Student: A lone tryptophan sits on a strand at the site this nanobody is modelled against. The target is UPF0235 protein NCS13_1_0901 from an unclassified Neochlamydia, or possibly one domain of it.

The target sequence is: MFKSNLAPIYLPIKVVLKAKKSEIAGWENDRLRIRLSAIPEKGLANDELLRLLSITLGIPKTSLQIVQGKTARLKIVRIEGLSPQTLHHILLSK

The starting nanobody is: EVQLLESGGGLVQPGGSLRLSCAASGFTFSSYIMSWVRQAPGKGPEWVSGILRKSGTAYYADSVKGRFTISRDNSKNTLYLQMNSLRAEDTAVYYCARMDSFFSPDSADYRGQGTLVTVSS

Predicted starting complex, target first:
């Protein structure tokens, strides 16, 4: 059984820091808005982002990688091990 | 009804440049994010680059970052890929792809016929 046939997904994200709670806040234009409660300390916000996405998508955090915008509010997250149909279903239910 | 027509492929030496174009029709071009996806012989499709619809913000796979530039002209319903510093591993059929909310080689709802780029010394 081969699982290497799933192509990675590249998800455009806009991060908003200093939120009261960490949550997915819906689509704005072309990006998924994600609010994070983490302080803007090196690495903490990015770790919270990947943790929130891992929980939301039901996949390991090691299947997620910020591939663009690591130090910016506008990011691309690479997702492995998830079909586009499943991603679409999960995100639209929010 | 929906049509995506790629052009600009060809044979080029390593280090050379090509510009690909994709003429779109049959849908509201400015309402979709767009991508270039390539497929080398014997390999699965690989997402190369994508561009957002409103902001025009562009994203690239690591393998092409710094060498390729995606752009769009919504008034002409046309997507472009400027490819510089071409390498043998860039040899592939390049497809213009329409997508909805995120980029994936498997999530395009429409692809063109493709244009062949061959990079050979």

How should I read the edits?

Tutor: Structures and outcomes alike are computed, not measured, with each change in binding reflecting how a predictive model rates that mutant's interface. Numbering runs sequentially along each chain, without an antibody scheme. Each mutant is compared with the working design, the best so far.

Student: What happens with T57Q in the binder's CDR2, plus F102M and F103M in CDR3?

Tutor: Predicted binding is weaker, so the starting design stays. There, binder F102 rests against target I9, L11, P84 and L87, while F103 lies against target Y10 and shares a backbone hydrogen bond with it. T57 only grazes target R31. The mutant has no reliable placement. Flexible methionines may replace the rings poorly, but the edits are not separated.

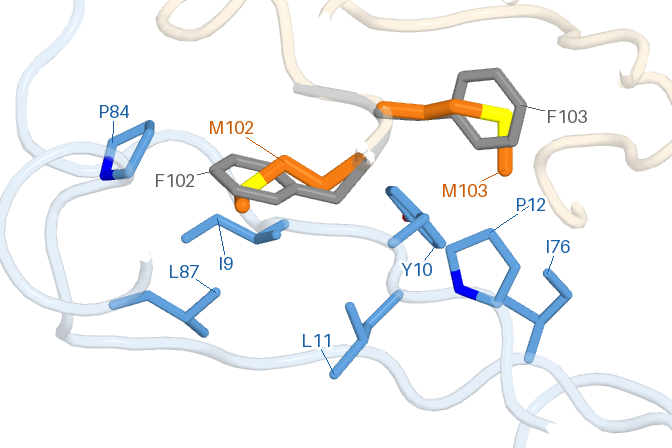
F102M and F103M are shown near target I9, Y10, L11 and P84, with old side chains gray, new ones orange and target residues blue. In every panel, a dashed line is a polar contact in that particular model; some don't hold up in repeat predictions, and the text doesn't count them.

Student: And S104G, in CDR3?

Tutor: That gives a predicted gain and becomes the working design. Serine leans on target I9, whereas glycine just brushes target P8 and Y10, and binder P105 now settles against P8. Removing the side chain may let the loop bend into a better fit.

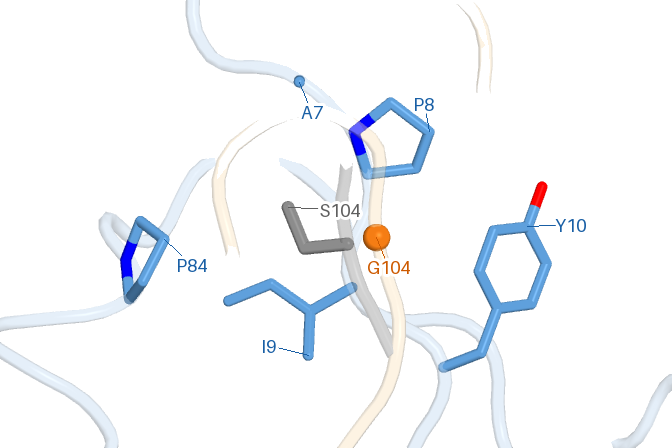
S104G is shown with target A7, P8, I9, Y10 and P84.

Student: What does F103Y do?

Tutor: It causes a large predicted loss and is dropped. In the working design, F103 keeps its backbone bond to target Y10 and sets its ring against target P12. Tyrosine adds only a hydroxyl, yet the complex becomes uncertain. Perhaps that polar group finds neither room nor a partner.

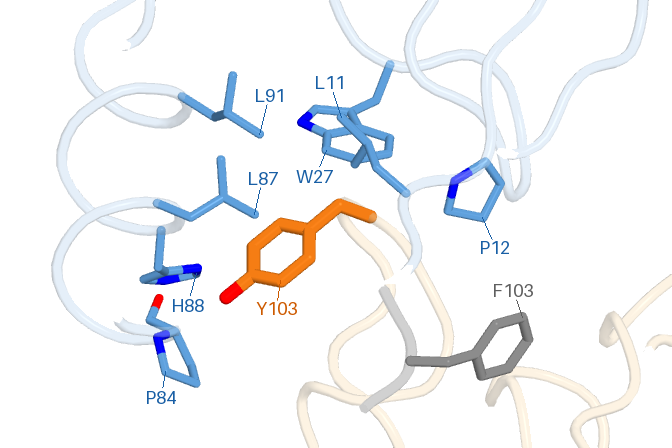
F103Y is overlaid on the earlier design's pose, near target L11, P12 and W27.

Student: How about F102T with G104Y?

Tutor: This mutant is predicted to bind far worse, and neither edit stays. Threonine replaces the ring nestled among target I9, L11, P84, L87 and H88, while tyrosine adds bulk where glycine skims target P8 and Y10. Either could be responsible, and the new contacts cannot be trusted.

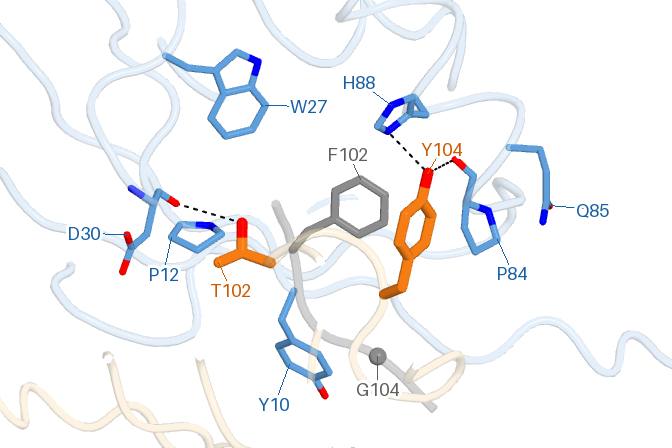
F102T and G104Y appear with target Y10, P12, P84 and H88.

Student: Suppose F103Y comes with D100T, also in CDR3?

Tutor: Predicted affinity is far lower, so the pair is discarded. Binder D100 has only a glancing contact with target H88 to lose, whereas F103 engages target Y10 and P12. No dependable arrangement emerges. Since F103Y alone causes a large loss, this says little about threonine.

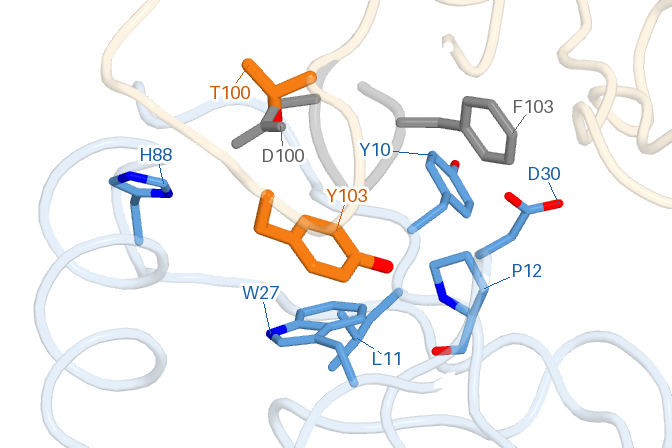
F103Y and D100T are overlaid on the earlier design's pose, with target Y10, P12 and H88.

Student: What about Y59F in CDR2 and S101K in CDR3?

Tutor: Predicted binding is about the same, and the working design stands. Either ring at 59 lies against target Q68 and I76, suggesting that the hydroxyl is dispensable here. Lysine meets the target's tryptophan, W27, as serine does. Binder D106 picks up contact with target A7, without a net benefit.

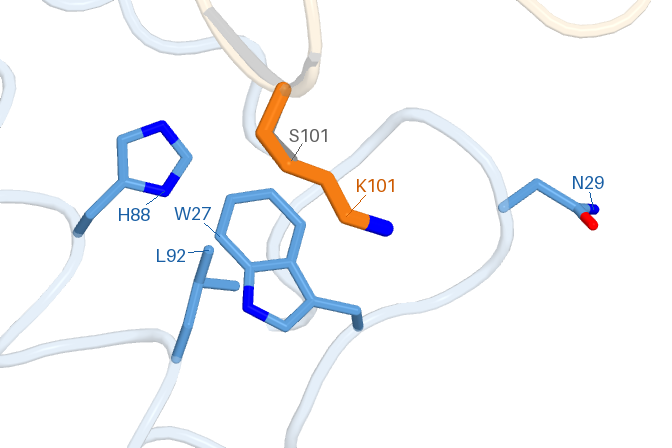
S101K is shown beside target W27, N29, H88 and L92.

Student: And T57Y together with G104Y?

Tutor: They are predicted to destabilize the complex greatly and are left behind. Large rings replace small residues that make only faint contact, T57 with target R31 and G104 with target P8 and Y10. The mutant cannot be placed reliably. Both mutants containing G104Y fare badly, which casts suspicion on it without isolating it.

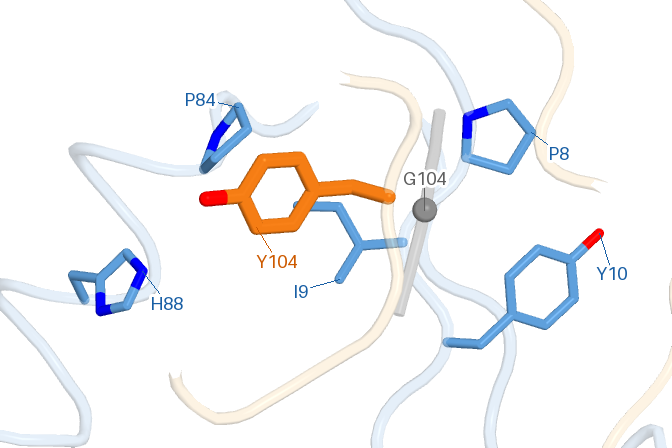
G104Y is shown with target P8, I9, Y10, P84 and H88.

Student: What comes of D100L and S101M?

Tutor: Predicted affinity is higher, and both enter the working design. Leucine presses against target H88, which aspartate hardly reaches. Methionine keeps serine's contact with target W27 and extends to H88, L91 and L92, while binder F102 also gains target L91. Nonpolar side chains plausibly suit this largely hydrophobic patch, though the credit belongs to the pair.

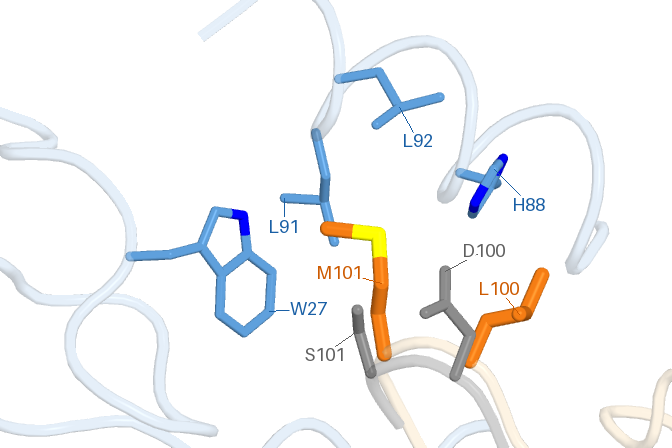
S101M and D100L appear with target W27, H88, L91 and L92.

Student: How does F103N fare?

Tutor: Predicted binding is much weaker, so phenylalanine stays. A small polar amide replaces the ring on target P12, and the model is too uncertain to show whether the backbone bond to target Y10 survives. Taken with tyrosine, this suggests a preference for a ring with no polar group.

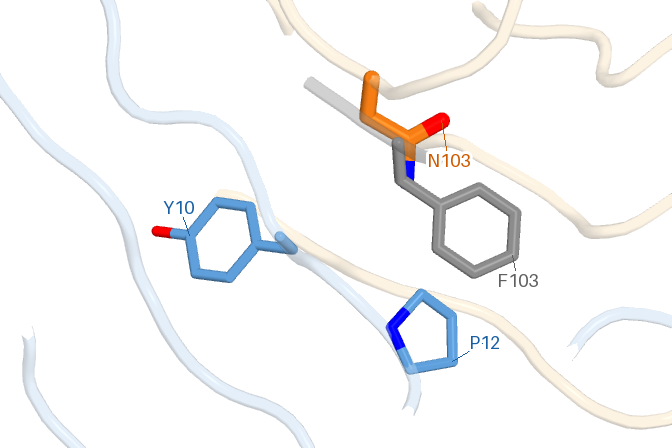
F103N is shown beside target Y10 and P12.

Student: Further along CDR3, what about S107A?

Tutor: Predicted affinity is essentially unchanged, and serine is retained. It grazes target I9 and P84, while alanine grazes only P84. With contacts this light, the hydroxyl seems to contribute little.

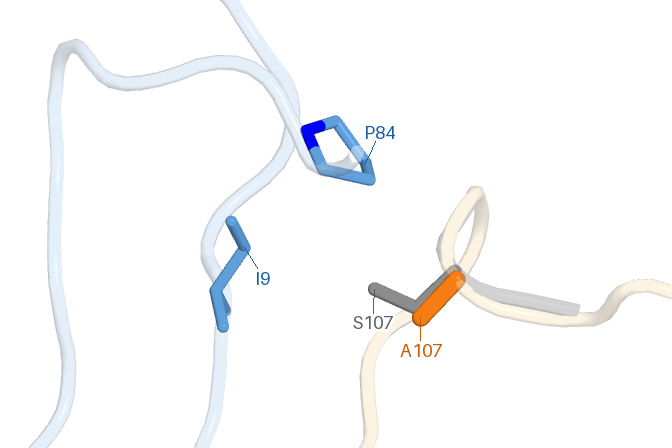
S107A is shown with target I9 and P84.

Student: And M101L?

Tutor: The mutant is predicted to bind about equally well, so the working design keeps methionine. Leucine reaches the same target residues, W27, H88, L91 and L92. The patch apparently accepts either hydrophobic shape.

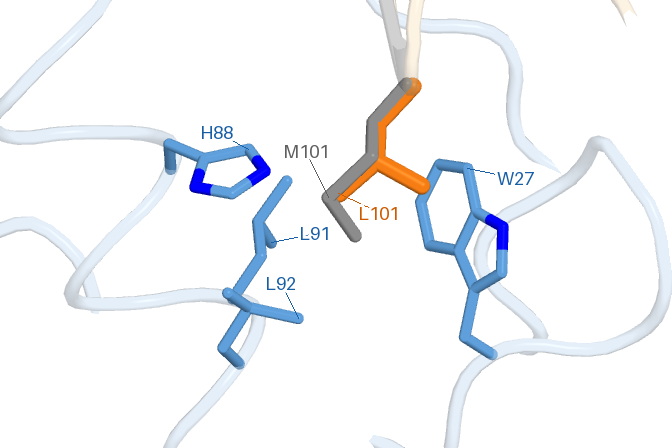
M101L appears with target W27, H88, L91 and L92.

Student: What does Y59T change?

Tutor: There is no clear predicted gain or loss, and tyrosine stays. Threonine trades the ring's contacts with target Q68 and I76 for a hydrogen bond to Q68. Binder Y60 loses its backbone bond to Q68, and binder F103 loses its packing against target P12. The new bond may offset those losses.

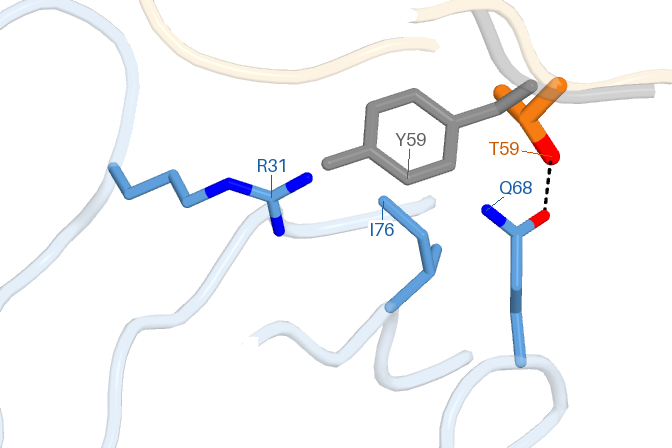
Y59T is shown with target R31, Q68 and I76.

Student: What if L52G and T57D in CDR2 accompany M101G?

Tutor: That combination is predicted to bind worse and is set aside. L52 lies against target D30 and R31, but glycine scarcely reaches D30. Aspartate at 57 trades a faint contact with R31 for a negative charge near D30, where repulsion is likely. G101 keeps only a trace of contact with target W27. Binder L100 also loses target H88, and F102 loses target L11 and L91, although Y59 gains packing and a hydrogen bond with target R31. Any of the edits could contribute.

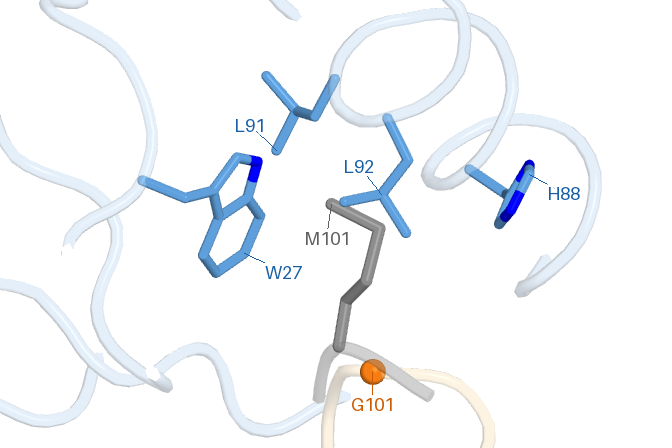
M101G is shown with target W27, H88, L91 and L92.

Student: How about D106V, in CDR3?

Tutor: It brings a predicted loss, so aspartate remains. D106 sits against target A7 in a loop, whereas valine contacts target P84 in a helix. The A7 contact may help position CDR3, but the contacts alone do not settle why the exchange hurts.

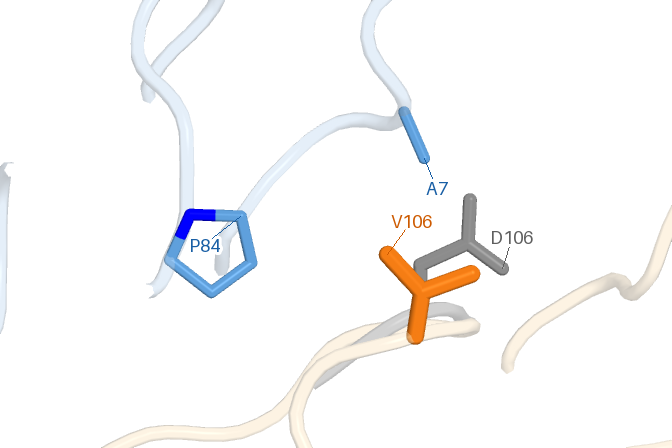
D106V is shown with target A7 and P84.

Student: And R53S in CDR2, with T57N and M101G?

Tutor: Predicted binding is stronger, making this the working design. R53 forms a salt bridge with target D30 and a hydrogen bond to the backbone of target N29. Serine gives those up, keeps the backbone bond to D30 and adds its own hydrogen bond there. N57 lightly touches target R31, as threonine does, and also L74, while binder Y59 gains a hydrogen bond to R31.

G101 surrenders methionine's hydrophobic contacts and merely skims target P12, W27 and D30, and binder F102 loses target L91. A better CDR2 fit may outweigh that, or glycine may relax CDR3. No edit can be credited alone.

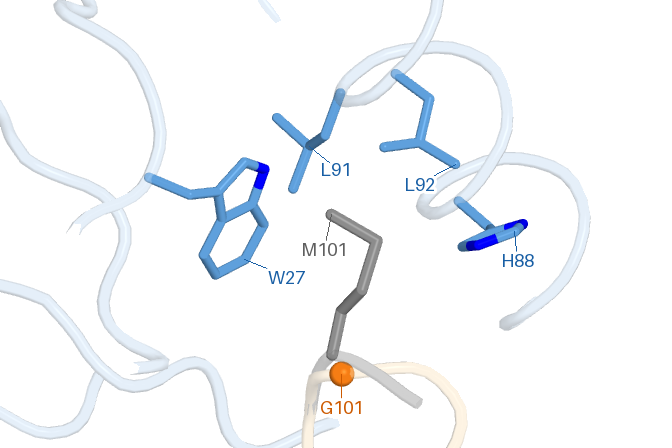
M101G appears beside target W27, H88, L91 and L92.

Student: What follows from L52V, G101A and F102S?

Tutor: A large predicted loss follows, and none is kept. Valine shortens the side chain lying on target D30 and R31, alanine adds a methyl near target W27, and serine removes the ring among target I9, L11, P84, L87 and H88. The resulting pose is unreliable. Losing the ring is a likely cause, though F102 is never edited alone.

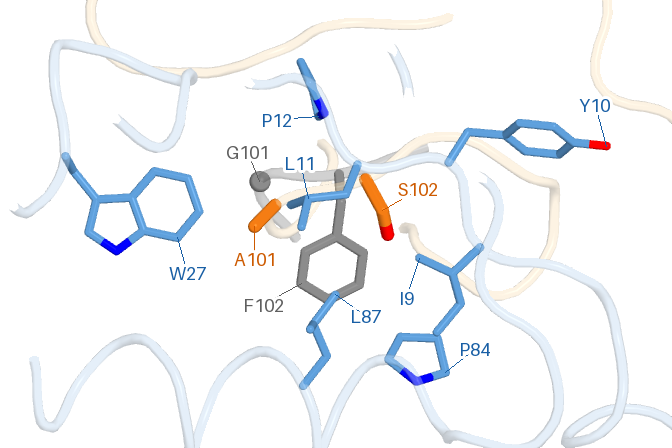
F102S and G101A are shown with target I9, L11, W27, P84 and L87.

Student: What about G104V by itself?

Tutor: It is predicted to destabilize the complex severely, so glycine stays. Glycine's light contact with target P8 and Y10 gives way to an uncertain interface. Branched valine may crowd the spot or resist the backbone shape the loop needs.

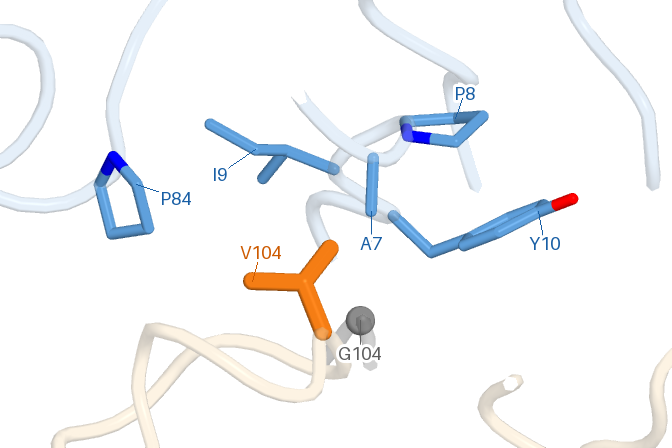
G104V is shown with target A7, P8, I9 and Y10.

Student: And G104K?

Tutor: Predicted affinity is much lower, and glycine again remains beside target P8 and Y10. Lysine is flexible and charged, unlike valine, yet it too yields no trustworthy placement. That points toward size or backbone geometry, consistent with small serine being workable but less favored than glycine.

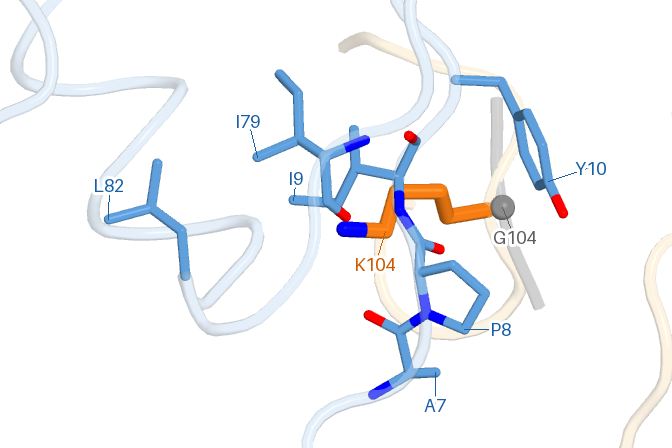
G104K is overlaid on the earlier design's pose, near target A7, P8, I9 and Y10.

Student: How do N57R and D106F do together?

Tutor: Predicted binding holds about level, and neither is adopted. Arginine puts a positive charge near target R31, which asparagine only brushes. Phenylalanine preserves the contact with target A7 that valine loses. Binder W47, in the framework, loses target Y10, and binder P105 loses target P8. The contacts do not explain why these apparent costs leave no mark.

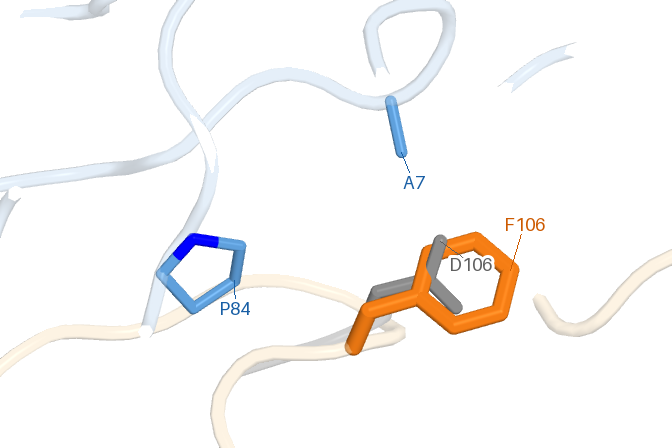
D106F is shown with target A7 and P84.

Student: Which design comes out best overall?

Tutor: The one carrying R53S, T57N, D100L, S101G and S104G, which is predicted to bind far better than the start and has a confidently modelled interface.

Its sequence is: EVQLLESGGGLVQPGGSLRLSCAASGFTFSSYIMSWVRQAPGKGPEWVSGILSKSGNAYYADSVKGRFTISRDNSKNTLYLQMNSLRAEDTAVYYCARMLGFFGPDSADYRGQGTLVTVSS

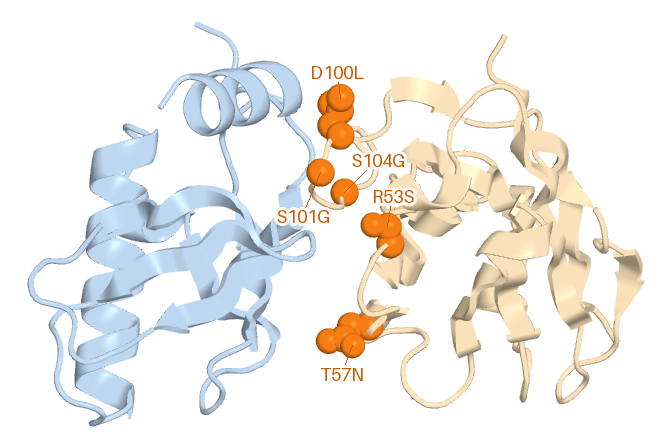
The whole final complex is shown with the target pale blue, the binder pale orange and side chains that differ from the start as orange spheres.

Student: So what does this target want from a binder?

Tutor: The predictions favor a CDR3 with phenylalanine at 102, between the target's strand residues I9 and L11 and its helix at P84, L87 and H88. They favor another phenylalanine at 103, lying on target P12 with its backbone bonded to Y10, then glycine at 104, with P105 and D106 against the target loop around A7. In CDR2, the favored combination has L52 against target D30 and R31, S53 hydrogen bonding to D30, and Y59 reaching R31, Q68 and I76.

Binder positions 59, 101 and 107 are more forgiving. Nonpolar residues at 100 and 101 help as a pair, yet the best design has glycine at 101. The predictions argue against polar replacements for either phenylalanine, anything bulky at 104 and valine at 106, and more tentatively against a negative charge at 57, close to target D30.